Side-chain preferences of a nanobody against a MIP18 family-like protein

The target was a MIP18 family-like domain-containing protein from Alphaproteobacteria. Its site combined a proline-containing loop with helical and loop residues near the C-terminus.

Target sequence: MSVGDEEGAAPAELPEYVAYAGTELAKGAEKAKMYDIVEKIRTVSDPEIPLNVYDMGLIYKIDQSDNGDIYIEMTVTAPTCPIAGELPQQVANAVSEVAGTGKIEVKIVWEPAWTPERMTDEAKEMLELI

Starting nanobody: EVQLVESGGGLVQAGGSLRLSCAASGFTLGTGITGWYRQAPGKQRVVVASITGKGSTDYSNSVKGRFTISRDNAKNTVYLQMNSLKPEDTAVYYCAKLSLGRIGGIFRLLAYWGQGTQVTVSS

Predicted complex (target, then binder):
Amino acid sequence: MSVGDEEGAAPAELPEYVAYAGTELAKGAEKAKMYDIVEKIRTVSDPEIPLNVYDMGLIYKIDQSDNGDIYIEMTVTAPTCPIAGELPQQVANAVSEVAGTGKIEVKIVWEPAWTPERMTDEAKEMLELI
Amino acid sequence: EVQLVESGGGLVQAGGSLRLSCAASGFTLGTGITGWYRQAPGKQRVVVASITGKGSTDYSNSVKGRFTISRDNAKNTVYLQMNSLKPEDTAVYYCAKLSLGRIGGIFRLLAYWGQGTQVTVSS
């Protein structure tokens, strides 16, 4: 199908999707550890892909602010229904369940394009890439 | 040529059980990731269970504890044992093997699909 970079890629025709969750972290509250945030993200997967979004390398950026707010950039491997908000909202909701997080924002980005090099070794092994 | 054929669907009363089979020819199901998916009318097709070449399994929350995926390497067949069926399990069930491919210069996870088998659960 014509979703590649030579025929007007589908991401250029799609609205940007941003998902939100969580509420302001109380002043003085202990911020969540990055390990706990990542572990919660590992509980989220695309409905059609039996691999979690973190091990797939779909999470490009996780920024934690001084006030505990979390900003995440992520992508998807298919330009279909999941980009309509379901997956980034699931990530936002999951992260908001971690104690010590504030407001969560998850944004779909299309650049750089995803490549299998971004996958963890475990995920690559499951797909027999290594 | 590669073929996946699902079978074992049918009509069953709520609380009942069915066992689906996915037989492959032209390639092995003993490696990579094989999944069972379902698509209810008007809904997106979603994965419900998966199994890897090493035998690791995973399930969606909606079927965990009720469905079991397994593989028989000698028959090159993957199964889905469905217990405690509910009307909301009504769907066309597909098996698929996942592979990495490219579409228009972009890497994509691709699935090679079977034809599907209908499961209908009456209340």

None of these binders was made or assayed; structures and outcomes alike were computed.

At the start, the nanobody's framework met target P47 and E48, I33 in CDR1 lay against target L51, M126 and L127, and CDR3 supplied several hydrophobic contacts. Each step was compared with the current lead, the best design up to that point, and only improvements were carried forward.

Step 1 combined I106T and R108E in CDR3. I106 had no steady contact, while R108 hydrogen-bonded to the backbone of target T77 and touched target A78 and P79. The pair was predicted to impair binding. No reliable pose emerged, so the cause remained unclear.

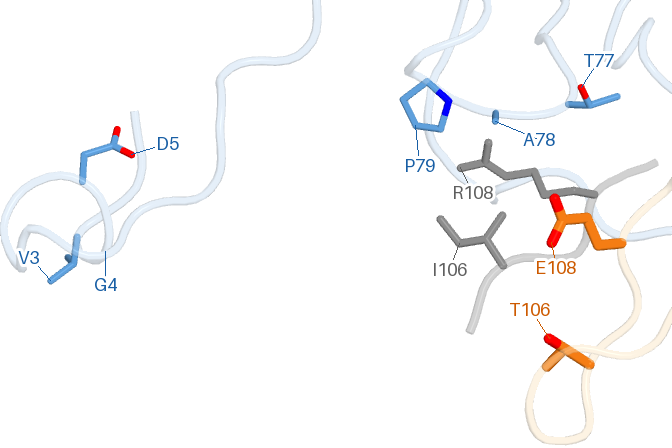
I106T and R108E near target T77, A78 and P79, with old side chains gray, new ones orange and target residues blue. Here and below, any dashes link polar atoms that lie close in one sampled model; the text counts only contacts that most of the models share.

Step 2 made the CDR1 substitution I33L, where isoleucine touched target L51, M126 and L127. It was predicted to be harmless, with no gain, so I33 stayed. Leucine kept those partners and added target P50, suggesting that this hydrophobic patch accepted either isomer.

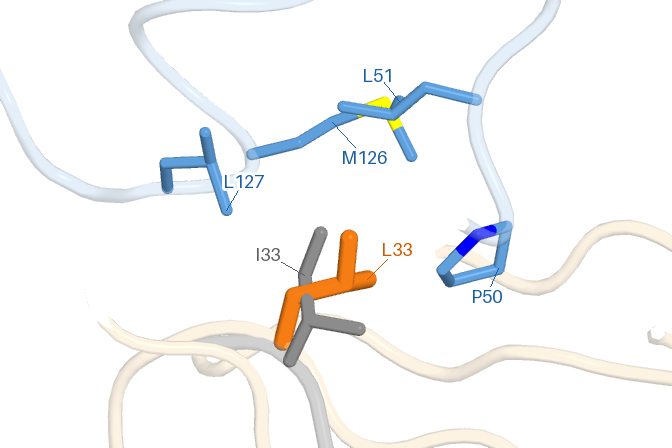
I33L with target P50, L51, M126 and L127.

Step 3 introduced F107L in CDR3, where the ring rested on target W114, T115 and P116. The calculation favored it, and it became the current lead. The pose shifted: L107 met target P116 and E117, and binder L100 reached target K124 and L127. The smaller side chain may have let CDR3 settle against the helices.

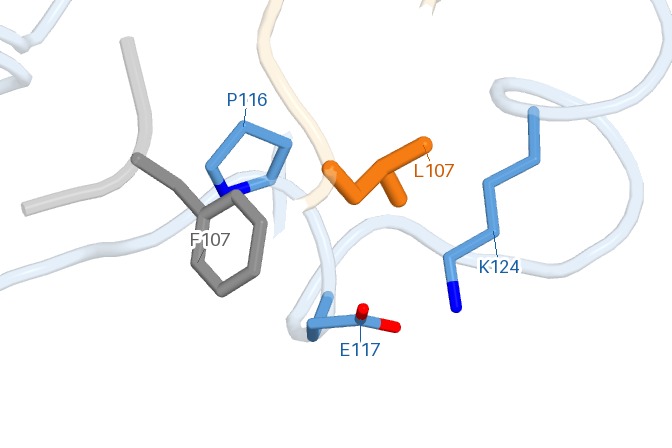
F107L with target P116, E117 and K124, the old binder laid onto the new pose.

Step 4, L107Y, replaced that leucine beside target P116 and E117. It was predicted to impair binding severely. Tyrosine lay on target W114, T115 and P116 in a shifted pose, and binder R102 lost its salt bridge to target E117. An aromatic ring here seemed to encourage a poorer arrangement.

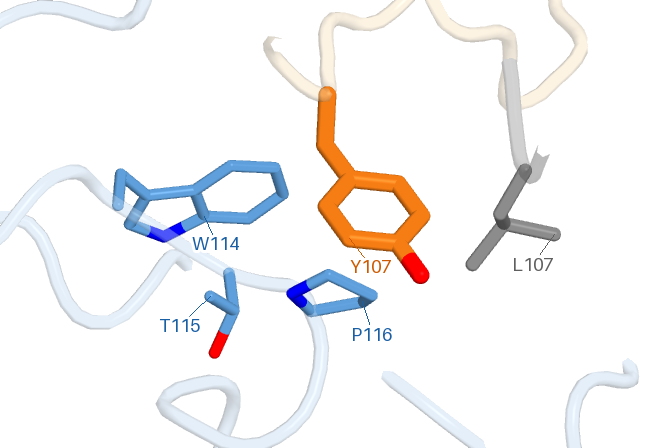
L107Y with target W114, T115 and P116, the old binder laid onto the new pose.

Step 5 paired L107F with R108K. L107 touched target P116 and E117, and R108 now touched target S2 and formed a salt bridge with target D5. The calculation strongly disfavored the pair. It could not be placed confidently; the ring was a plausible culprit, but lysine's effect was not separable.

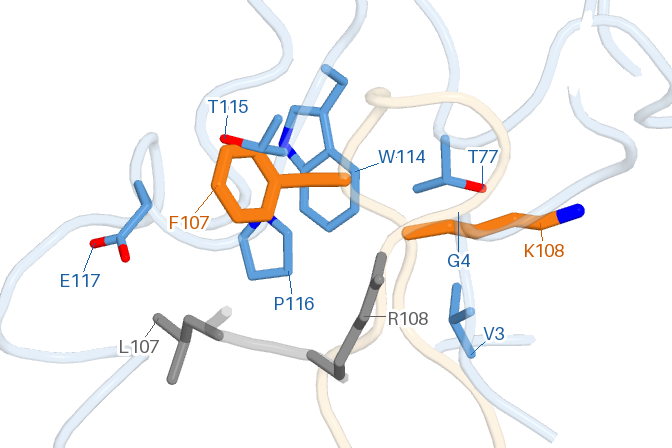
L107F and R108K near target V3, W114 and P116, the variant laid onto the earlier pose.

Step 6 made L100I and A111V in CDR3. L100 contacted target K124, L127 and E128, and the two positions formed backbone hydrogen bonds to target L127 and M1, respectively. The combination was predicted to be very harmful. Both bonds disappeared, leaving I100 against target M119 and L127 and V111 grazing target V3. Branching next to the backbone may have hindered either pairing.

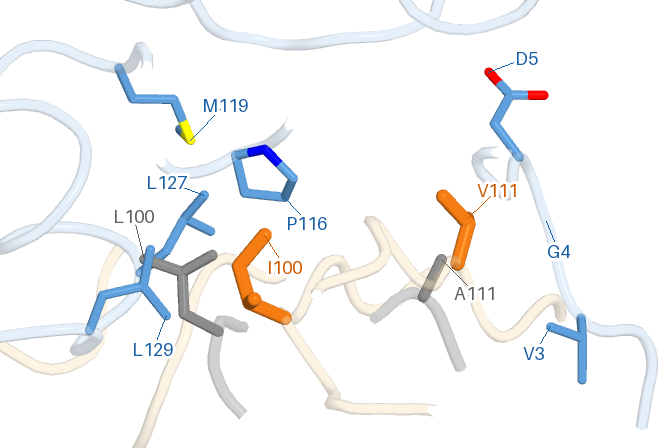
L100I and A111V with target V3, M119 and L127.

Step 7, I103V, shortened a CDR3 residue that only brushed target S2. Predicted binding was essentially unchanged, and the current lead stood. Valine found no lasting partner, consistent with a peripheral position.

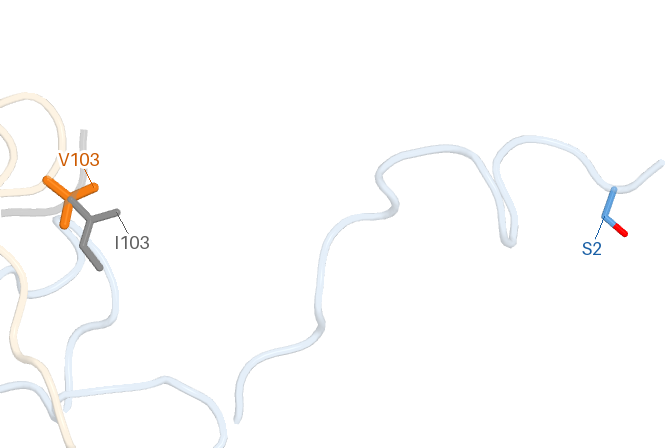
I103V with target S2.

Step 8, G101A, added a methyl group at a CDR3 position without steady target contact. It was predicted to improve binding and was kept. A101 and binder S99 both met target I130, while binder L100 gained contact with target L129 and a backbone hydrogen bond to target E128. Alanine, being less flexible than glycine, probably steadied the loop alongside the target's tail.

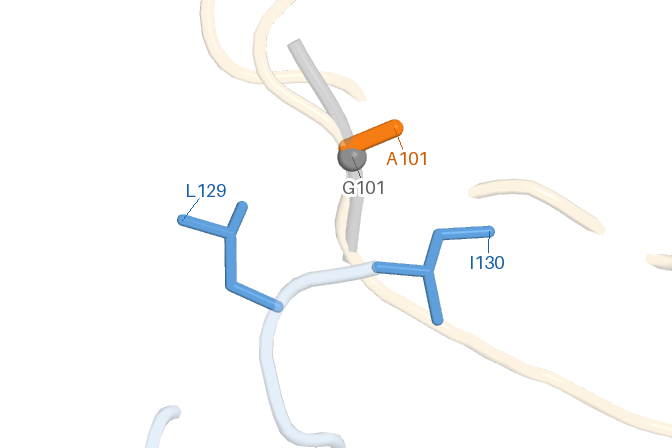
G101A with target L129 and I130.

Step 9 combined G32I in CDR1 with L109N in CDR3. G32 skimmed target M126, L127 and E128; L109 touched target V3, I49 and L127. The pair was predicted to impair binding greatly. No dependable pose remained to show why, though crowding at 32 or a polar amide in hydrophobic surroundings at 109 could have contributed.

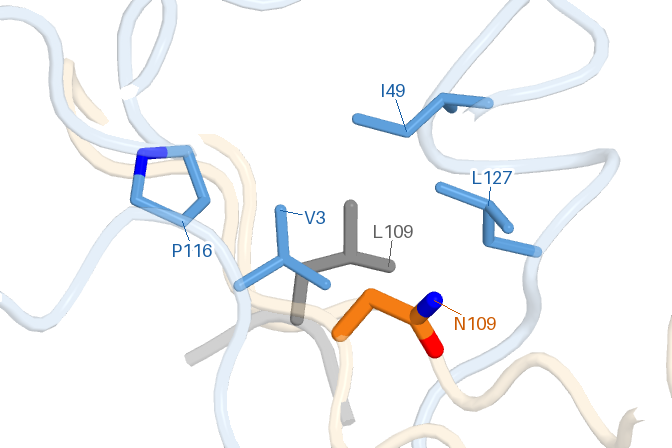
L109N with target V3, I49, P116 and L127, the variant laid onto the earlier pose.

Step 10 joined R108E with L109I. R108 formed a salt bridge with target D5, while L109 touched target I49 and L127 and paired with the backbone of target V3. The substitutions were predicted to be helpful, and both entered the current lead. E108 only grazed target P116, but I109 nestled among target I49, P116, M119 and L127. Binder D58 also gained a hydrogen bond to target S45. Fuller hydrophobic packing may have outweighed losing the target's N-terminus, although neither substitution could be credited alone.

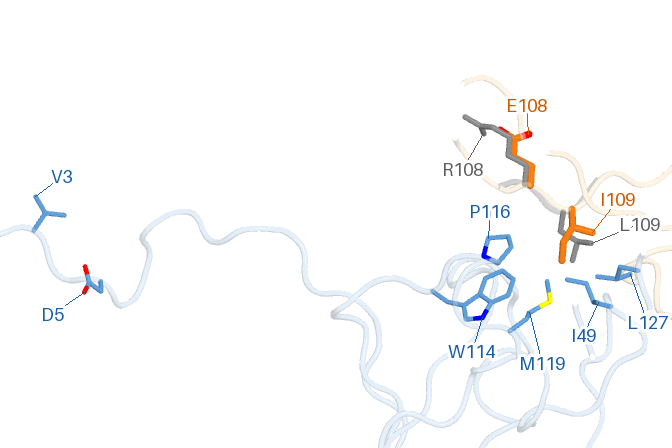
R108E and L109I with target D5, I49, P116, M119 and L127.

Step 11 made G32M and I109V. G32 lightly touched target M126 through E128, and I109 sat among target I49, P116, M119 and L127. The calculation disfavored the pair. M32 met target E128, but V109 retained only target I49 and P116, and binder I33 lost target L51 and L127. Poorer packing in either loop could have been responsible.

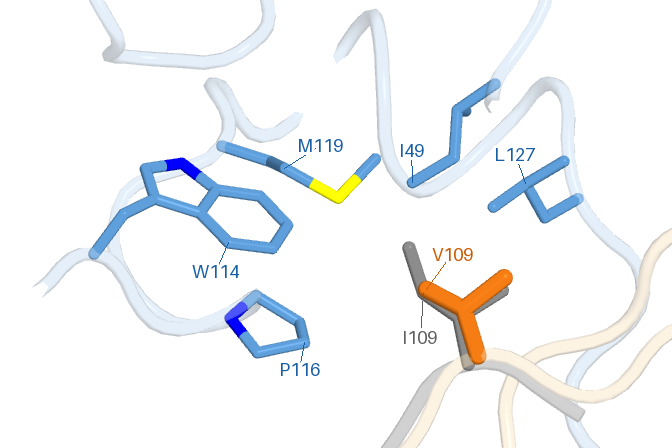
I109V with target I49, P116, M119 and L127.

Step 12, S99V, changed a CDR3 serine that skirted target L127 and E128. It was predicted to be neutral and was not retained. Valine reached target I130, apparently adding little at this edge of the site.

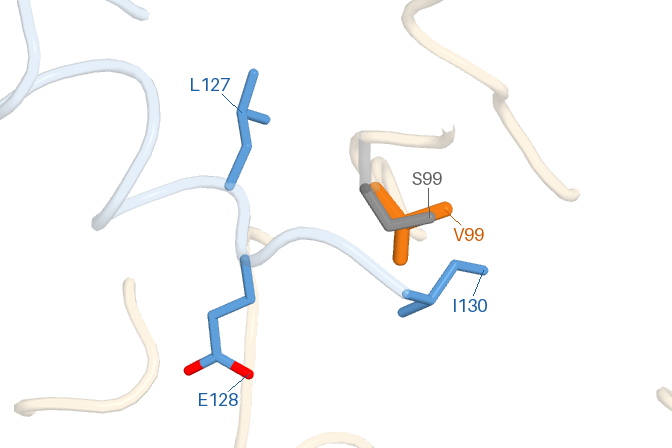
S99V with target L127, E128 and I130.

Step 13 combined L100I and L107E. L100 lay against target M119, K124, L127 and L129, and L107 against target P116, E117 and K124. Predicted binding fell sharply. I100 kept the backbone bonds to target E128 and I130 but lost target M119 and K124. E107 formed a salt bridge with target K124, yet sat close to the negative target E117. Lost packing and charge repulsion were both plausible costs.

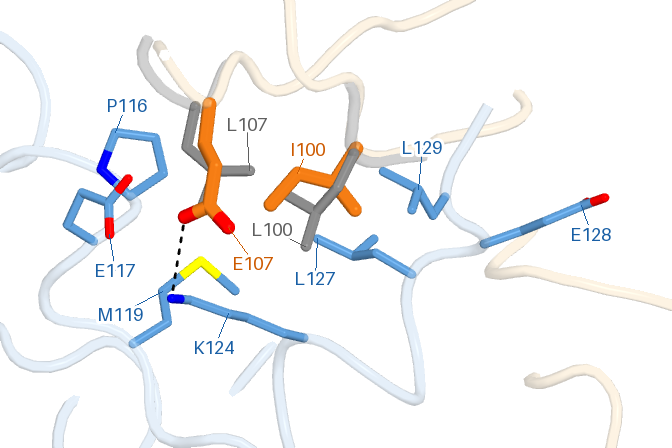
L100I and L107E with target E117, M119, K124 and L127.

Step 14 introduced S50F in CDR2, where serine touched target P50. It was predicted to be harmful. Phenylalanine gained no new partner, while binder D58 lost its bond to target S45 and binder I109 lost target M119. The added bulk probably disturbed the wider fit.

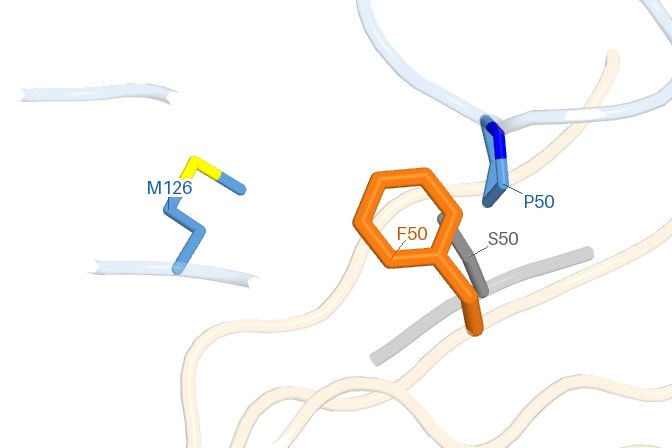
S50F with target P50 and M126.

Step 15 tried L107F alone, replacing the leucine against target P116, E117 and K124. The calculation strongly disfavored it. The ring again lay on target W114, T115 and P116, and framework contacts with target P47 and I83 were lost. As with tyrosine, an aromatic side chain seemed to compromise contacts elsewhere.

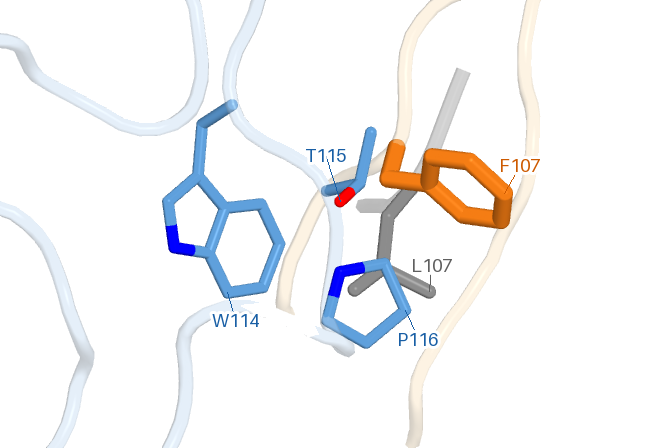
L107F with target W114, T115 and P116, the old binder laid onto the new pose.

Step 16 made I33Y, at the CDR1 contact with target L51, M126 and L127. It was predicted to be very harmful. Tyrosine exchanged target L51 for P50, while binder S50 lost target P50 and binder V47 lost packing against target P47. The ring was probably too large for a space that accepted isoleucine or leucine.

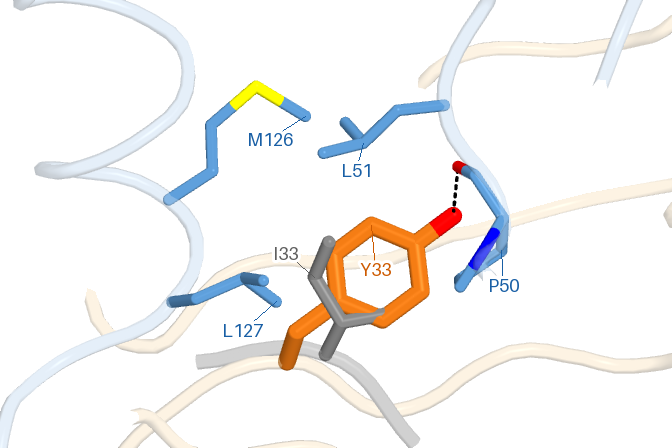
I33Y with target P50, L51, M126 and L127.

Step 17, L100Y, replaced the leucine touching target M119, K124, L127 and L129. It was predicted to impair binding severely. Tyrosine reached target P116 but lost target K124 and the backbone bonds to target E128 and I130. Accommodating the ring likely pulled CDR3 out of alignment with the tail.

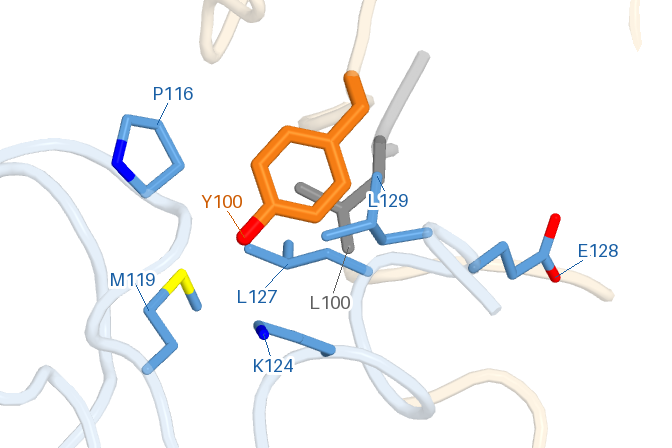
L100Y with target P116, M119, K124, L127, E128 and L129.

The best design overall came from step 10 and carried G101A, F107L, R108E and L109I. It was predicted to bind far better than the start, with moderate confidence in the modelled interface.

Final nanobody: EVQLVESGGGLVQAGGSLRLSCAASGFTLGTGITGWYRQAPGKQRVVVASITGKGSTDYSNSVKGRFTISRDNAKNTVYLQMNSLKPEDTAVYYCAKLSLARIGGILEILAYWGQGTQVTVSS

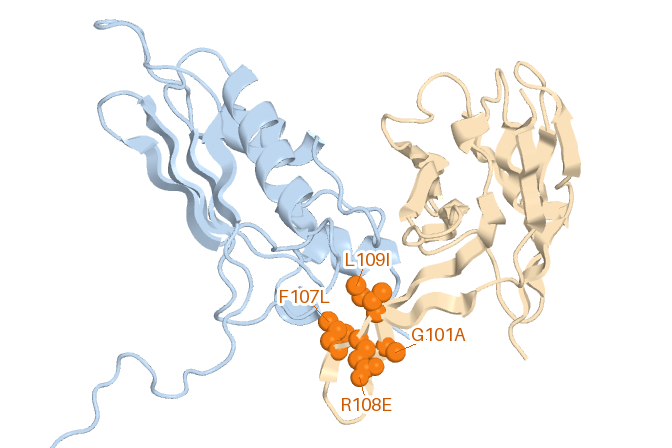
The final complex, with the target pale blue, the binder pale orange and side chains that differ from the start as orange spheres.

For this target, the predictions favored aliphatic side chains of particular shapes. Leucine at binder position 100 packed against target M119, K124, L127 and L129 while its backbone paired with the tail, and alanine was preferred to glycine beside it. Leucine at 107 suited target P116, E117 and K124. Isoleucine at 109, introduced together with E108, spanned target I49 and the helices, and position 33 accepted isoleucine or leucine. Around this core, binder Y37 and Q44 hydrogen-bonded to target E48, V47 to target P47, D58 to target S45 and T31 to target E128, while R102 paired with target E117; none of these was varied.

The calculations argued against the aromatic rings tried at binder positions 33, 50, 100 and 107. Less conclusively, because they came in paired substitutions, they also discouraged isoleucine at 100, glutamate at 107, bulk at 32, and a shorter or polar side chain at 109.